Scientist: The target is ferredoxin–NADP reductase from Oenococcus oeni: MDNEIFDIAIIGAGPAGLFAQFYAGLRELKTALIEATPRIGGQITALYPEKTILDVAGFLGISGRDLVNELKLQTDLVDSKTFLNSEVTNLKKIASHFEIEINHHASFLAKSVIIASGNGSFSPRKIDVPGSSEAEQSGMLTYLLPGLSEVADKDFAVVGGGNTAVDYAVELIDHDCHVSLIHRRDNFRAMESSVTKLKNSRRTNFLTPMKITGLSPKKEKLEIELQSVPDGAVKRVSVDRLIGGFGFTASSRTINQWEEFPEQFNQGFLTNEAQMTSIAGIFAIGDASIYPGKSDLIATAFGEAPTAINQAVNYFDPDRGGPQHSTSLNKKEVFKHDRIKSRYNS

The starting design is an 81-residue minibinder: SEKVTIRIEGDSPEALEKALYEILERALELGGEVYIEWEGNELEIEVEGLPKEALERIKELAEKIARETGVKVKIRIKEEK

Modelled complex:
């Protein structure tokens, strides 16, 4: 981060931010996508990953998870940087640049800023027991599902008692994993059909009523120390990964403390038709923005993102020229992707 | 410090989403921290980090939503030590 100057810092990795990152990559801009949580997808992946979305152009229904996966594939085609677990704790103007402070300590510079953080930041509710920090740093403890292409026959533990935990467990058994489901009670407050599916699967091991009292990452496995809730008896299990399914927290306190804090109206940053806020060089898109006639839709945000990117270029490099049409873009590396080649050549 | 726990039960996913959005938006506006979990046909929202007066305003909002949408709401305010 030190000594690096980005063309655009994009704050928030929901659908709006992801598409802005991709479009900026097509413009060959140096971008930083900054997300406070461990994963991309914003509110969709935090709250509604399985919800079918009907009003995203080009899809005849798409789940929130699948939409985010498609956007991730787009961002993978371009040379951009993504900073997860990175809360923007201050934004200030320094000469011709903006200084973006991350986690109260680190900072970097950008020529312009796009706020795409929606109504606030979302982070998973985390387990706090002896060894949990080490387990998370090792990658054996996470709070979202991993990529599912190579997980068959692995041993997972999932902890929690609601829809988040049960949905994680169902997805894992559907991909041929073994799942130990850990909860403080024998009953789960989740969709009855999902709980029944888990109870009928020989791949599910219910560890209830139990609580986690410690985690010990070993060379290849994570050791989980459990305590029986009724009698305090200790049990230990060993798994490849532990996934926390405790739901999420949301907070907006840090954004309200930025030195460069644009004018708001009704919880959104007021923007003009260029998506520029009250502060020159700072733009807002998606649910973070408000203007007359605004619709808070993913489809609207997808239109706002190219506008904000192109107007940011006009702000910091007006001599660069306007955007090329998509048919004239020089994207040789993009055309090499297997999905694009298959569609184009078949 | 106190926290309010709001449990909202209903058969309409749209009504639960509306209730979540309104309560979340208000709690964040007031500077609160919000925990969110879907539990079957029940939405659990905990709001903390606010003074008692602000928590009462969140409670009143949840009760208003219940009257307007017909969802069932259970609300508890607990002092946390």

What is the site like?

Colleague: The target offers hydrophobic and aromatic side chains, including Leu47, Tyr48 and Phe122, and a strand running from Phe248 to Ser251. Its polar residues include Asn163, Arg189, Arg253 and Gln267. All structures and binding effects here are computed, and none come from measurements. The starting binder cannot be placed on the target with confidence.

Scientist: The first trial makes Leu28→Asn in the binder's first helix and Ile36→Thr in its second strand. What happens?

Colleague: Predicted binding is unchanged and remains poor. Both mutations trade a hydrophobic side chain for a polar one, but neither design has a reliable pose from which to read contacts. The starting sequence remains the working design.

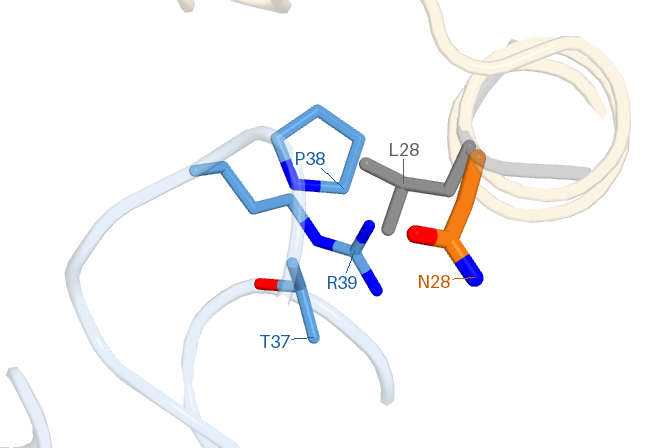
Leu28→Asn is shown near target Thr37, Pro38 and Arg39, with the old binder overlaid on the new pose, the old side chain gray, the new one orange and target residues blue. Each close-up shows one of several predicted models, with close polar atoms joined by dashes; the description keeps to bonds found in a majority of the models.

Scientist: What about Tyr21→Leu in the first helix, with Glu44→Thr in the third strand?

Colleague: Predicted binding is just as poor. Removing an aromatic ring and a negative charge leaves the placement uncertain, and neither mutation is kept.

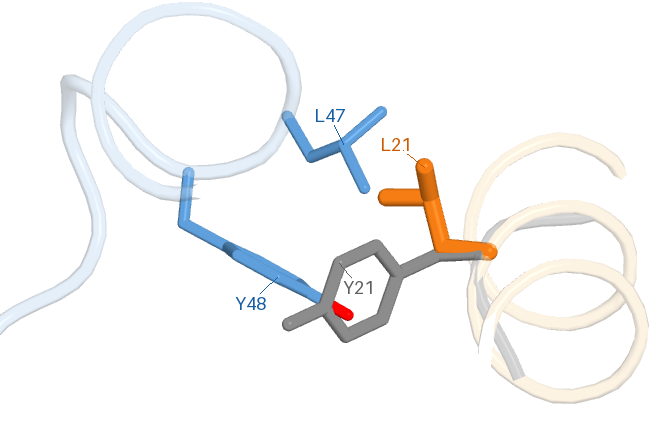
Tyr21→Leu is shown near target Leu47 and Tyr48, with the old binder overlaid on the new pose.

Scientist: Suppose Glu44→Thr comes with Trp38→Tyr, in the second strand.

Colleague: Again, predicted binding is unchanged. Tyrosine is smaller than tryptophan and still carries a polar group, but no dependable pose emerges, so the pair is dropped.

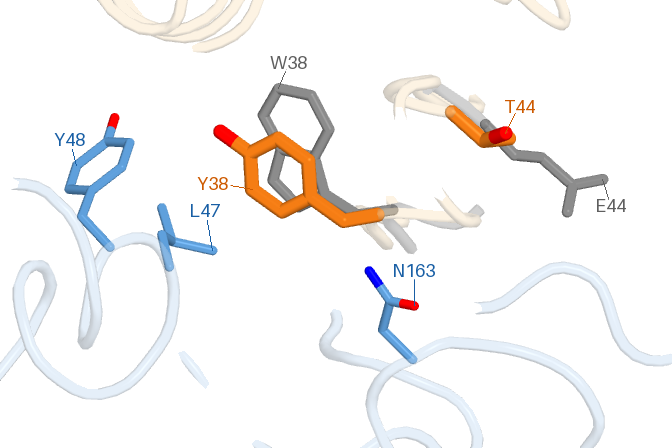
Trp38→Tyr and Glu44→Thr are shown with target Leu47, Tyr48 and Asn163.

Scientist: And Glu37→Asp, in the second strand, with Glu44→Thr?

Colleague: That is computed to be neutral. Aspartate keeps the negative charge on a shorter side chain, and the binder's position stays unresolved. The working design stands.

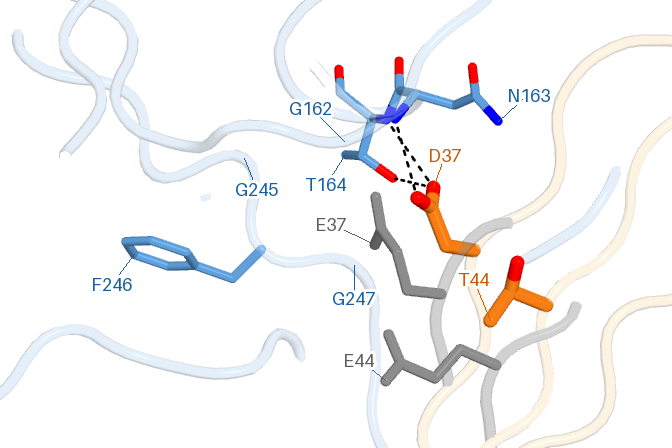
Glu37→Asp and Glu44→Thr are shown with target Gly162 to Thr164 and Gly245 to Gly247.

Scientist: How does Glu39→Asp, farther along that strand, fare with Glu44→Thr?

Colleague: Predicted binding is no stronger or weaker. Shortening this acidic side chain also yields no trustworthy contacts, and the starting sequence stays.

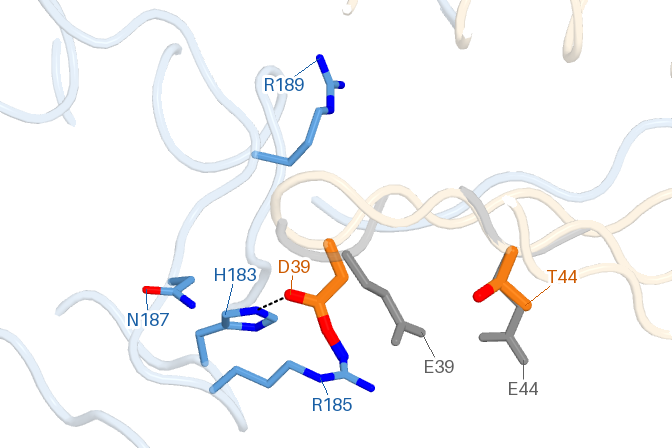
Glu39→Asp and Glu44→Thr are shown with target His183, Arg185, Asn187 and Arg189, with the old binder overlaid on the new pose.

Scientist: What about Trp38→Phe with Glu44→Thr?

Colleague: Predicted binding is improved, and both mutations enter the working design. The pose is still uncertain, so contacts cannot explain the gain. However, the earlier Tyr38 variant differs only by a hydroxyl and brings no benefit, which suggests that this position prefers a compact, wholly nonpolar ring. Thr44 has not helped in its other pairings, though a contribution here remains possible.

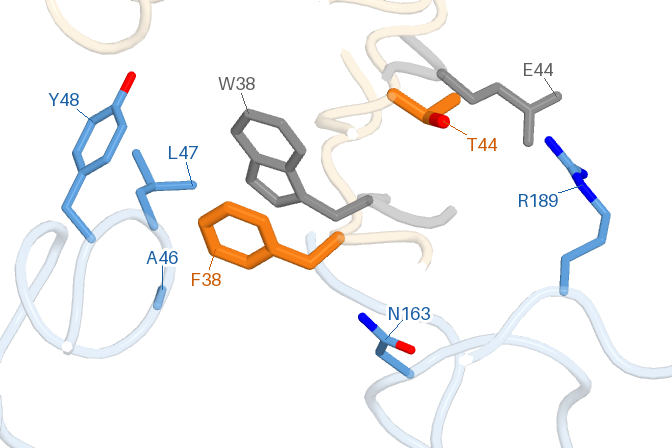
Trp38→Phe and Glu44→Thr are shown with target Ala46, Leu47, Tyr48, Asn163 and Arg189.

Scientist: From there, what do Tyr21→Trp and Phe38→Trp do?

Colleague: They are predicted to weaken binding and are discarded. There is no reliable pose before or after. The loss fits a preference for phenylalanine at binder position 38, but the larger ring at 21 could also matter.

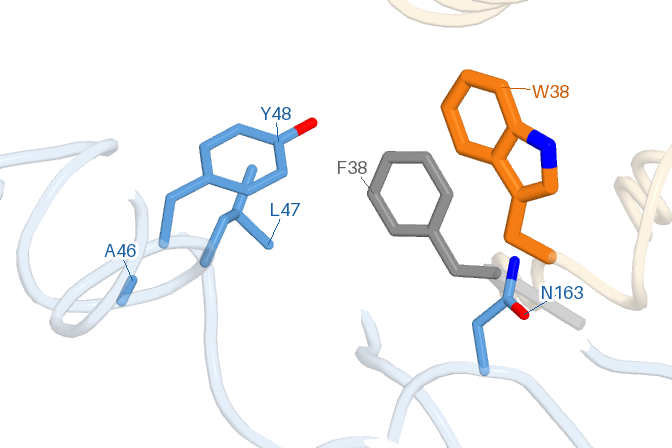
Phe38→Trp is shown with target Ala46, Leu47, Tyr48 and Asn163.

Scientist: And Leu24→Phe, in the first helix, with Phe38→Trp?

Colleague: Predicted binding is reduced, so the working design keeps Leu24 and Phe38. Contacts again offer no explanation. Restoring tryptophan is common to this trial and the previous one, making it the likely cause, although neither isolates it.

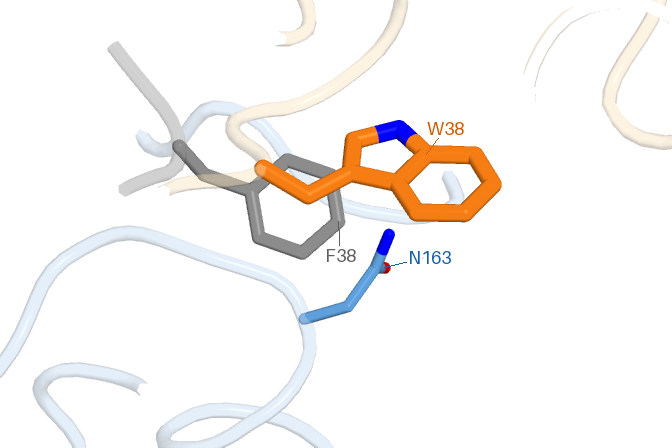
Phe38→Trp is shown near target Asn163, with the old binder overlaid on the new pose.

Scientist: This trial combines Glu29→Tyr in the first helix, Ile36→Phe in the second strand and Thr44→Trp in the third. What is the result?

Colleague: The modelled interface improves, and all three are carried forward. Where the placement was uncertain, there is now a pose to interpret. Binder Phe36 rests against target Leu47, Phe122 and Phe248, and its backbone hydrogen-bonds to that of Phe248. Binder Tyr29 lies against target Gln267 and hydrogen-bonds to it through its own backbone. Trp44 makes no consistent contact.

Phenylalanine plausibly fills that hydrophobic cluster better than isoleucine, helping the binder's strand pair with the target's. Since the mutations arrive together, none can take sole credit.

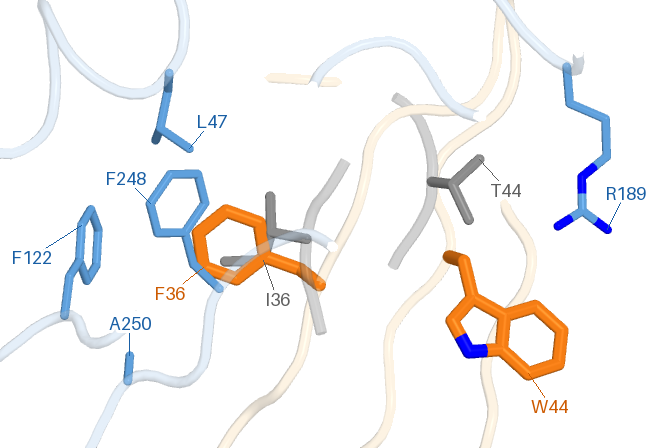
Ile36→Phe and Thr44→Trp are shown with target Leu47, Phe122, Arg189, Phe248 and Ala250.

Scientist: What about Lys59→Ala in the second helix and Val71→Ile in a loop?

Colleague: Predicted binding is about the same, and neither is kept. Neither position engages the target steadily, before or after, which may be why. Elsewhere, binder Arg7 gains contact with target Arg189, and binder Pro13 and Glu14 with target Lys51. Meanwhile, binder Tyr29 and Phe38 lose their packing against target Gln267 and Asn163, respectively, and binder Tyr35 loses its hydrogen bond to the target's Phe246 backbone.

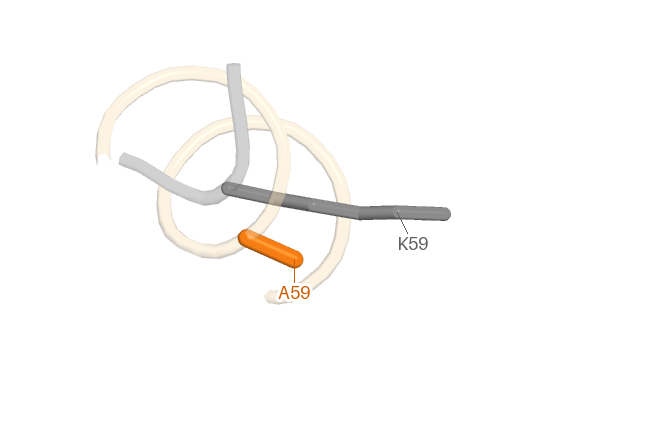
Lys59→Ala is shown with no target residue close enough to draw.

Scientist: How do Leu20→Ile and Leu28→Gly, both in the first helix, fare?

Colleague: Predicted binding is far weaker, and both leucines stay. Beforehand, binder Leu28 sits against target Ser251, while Leu20 has no persistent target contact. Afterward, the binder can no longer be placed reliably. Glycine removes the contacting side chain and tends to destabilize helices, while isoleucine branches close to the backbone and could disturb the binder's own packing. Either or both may be responsible.

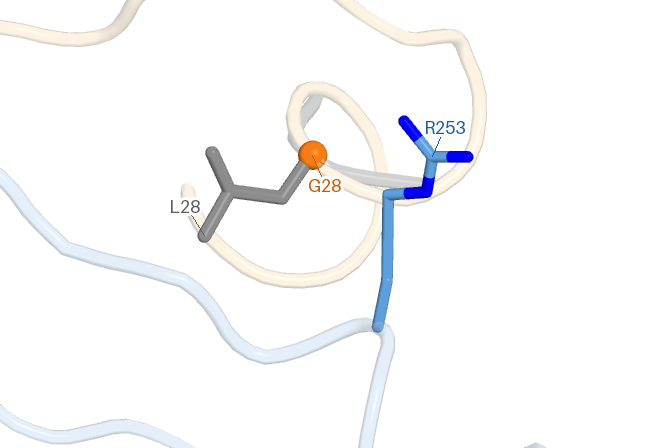
Leu28→Gly is shown near target Arg253, with the old binder overlaid on the new pose.

Scientist: And Glu25→Arg in the first helix, with Trp44→Tyr in the third strand?

Colleague: The pair is computed to be favorable and joins the working design. Binder Glu25 only grazes target Asn266, whereas Arg25 lies against target Gln267. Arginine's longer side chain may reach this polar loop more easily. Position 44 has no steady target contact with either ring, though an indirect effect cannot be excluded. Binder Tyr35 also shifts its hydrogen bond from the backbone of target Phe246 to that of Gly247.

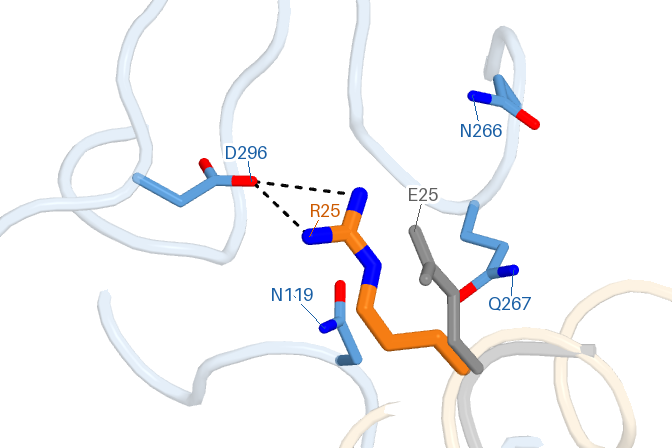
Glu25→Arg is shown with target Asn119, Asn266, Gln267 and Asp296.

Scientist: What happens with Tyr21→Trp and Phe36→Trp?

Colleague: Predicted binding is essentially unchanged, so neither is adopted. Binder Tyr21 brushes target Asn119, Asp287 and Asp296, and Trp21 touches target Leu47 and Phe122 just as lightly. Trp36 retains the packing and backbone pairing of Phe36 and also reaches target Thr249 and Ala250.

Nearby, binder Tyr35 moves its hydrogen bond back to target Phe246 and settles against that residue and Thr249. However, binder Gly31 loses its hydrogen bond to target Arg253, and binder Glu33 loses contact with Thr249. The larger ring seems to fit, with gains and losses perhaps cancelling.

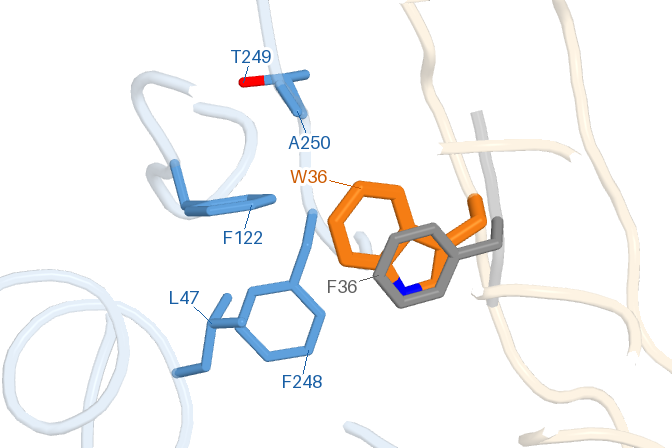
Phe36→Trp is shown with target Leu47, Phe122, Phe248, Thr249 and Ala250.

Scientist: What does Glu37→Leu, in the second strand, do alone?

Colleague: It makes little difference to predicted binding, and Glu37 stays. Both residues lie against target Gly247, suggesting that this contact does not need a charge. Binder Tyr21 gains packing against target Asp287 and Asp296, and binder Arg25 hydrogen-bonds to target Asn119. Possibly offsetting that, binder Tyr35 loses its hydrogen bond to Gly247 and its contact with target Phe248.

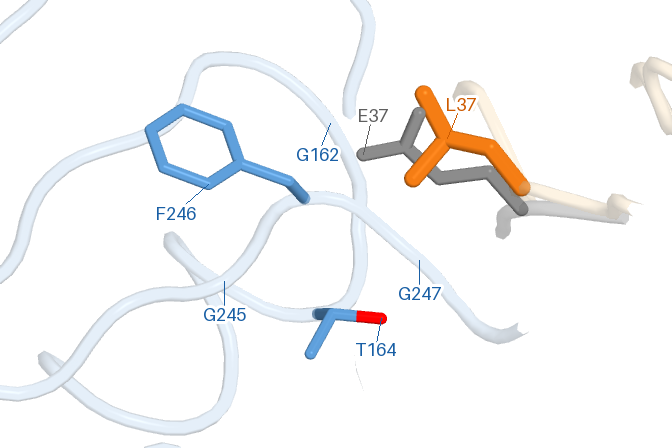
Glu37→Leu is shown with target Gly162, Thr164, Gly245, Phe246 and Gly247.

Scientist: Which design comes out best overall?

Colleague: The one carrying Glu25→Arg, Glu29→Tyr, Ile36→Phe, Trp38→Phe and Glu44→Tyr relative to the start: SEKVTIRIEGDSPEALEKALYEILRRALYLGGEVYFEFEGNELYIEVEGLPKEALERIKELAEKIARETGVKVKIRIKEEK

Its predicted binding is far stronger than the starting design's, although confidence in the modelled interface is only moderate.

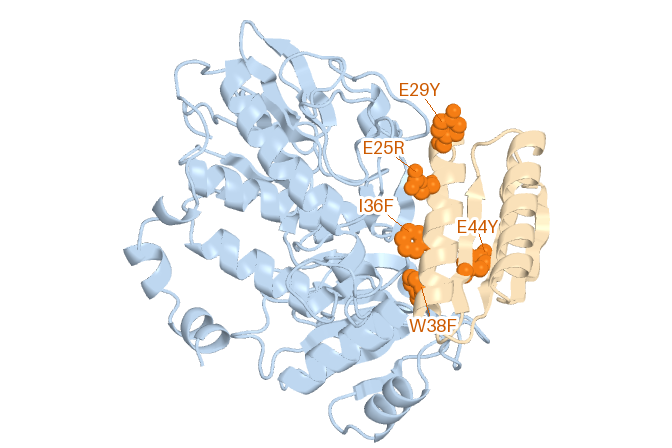
The whole final complex is shown with the target pale blue, the binder pale orange and side chains that differ from the start as orange spheres.

Scientist: So what does this target want from a binder?

Colleague: The predictions favor a strand that pairs with the target's backbone, binder Val34 with target Ala250 and binder Phe36 with target Phe248. Position 36 suits an aromatic ring against target Leu47, Phe122 and Phe248, with no evident advantage for tryptophan. At binder position 38, which packs and backbone-bonds with target Asn163, they favor phenylalanine over tyrosine and probably over tryptophan. Binder Tyr35 adds a hydrogen bond to target Gly247, and acidic Glu42 a salt bridge to target Arg189, though neither position is varied.

Alongside the strand, the favored helix sets Leu20, Leu24 and Leu28 against target Leu47, Phe122 and Ser251, respectively, while the long, partly polar Arg25 and Tyr29 meet target Gln267. The predictions argue most strongly against combining isoleucine at 20 with glycine at 28, and show no gain from shortening the strand's acidic side chains or making position 37 hydrophobic.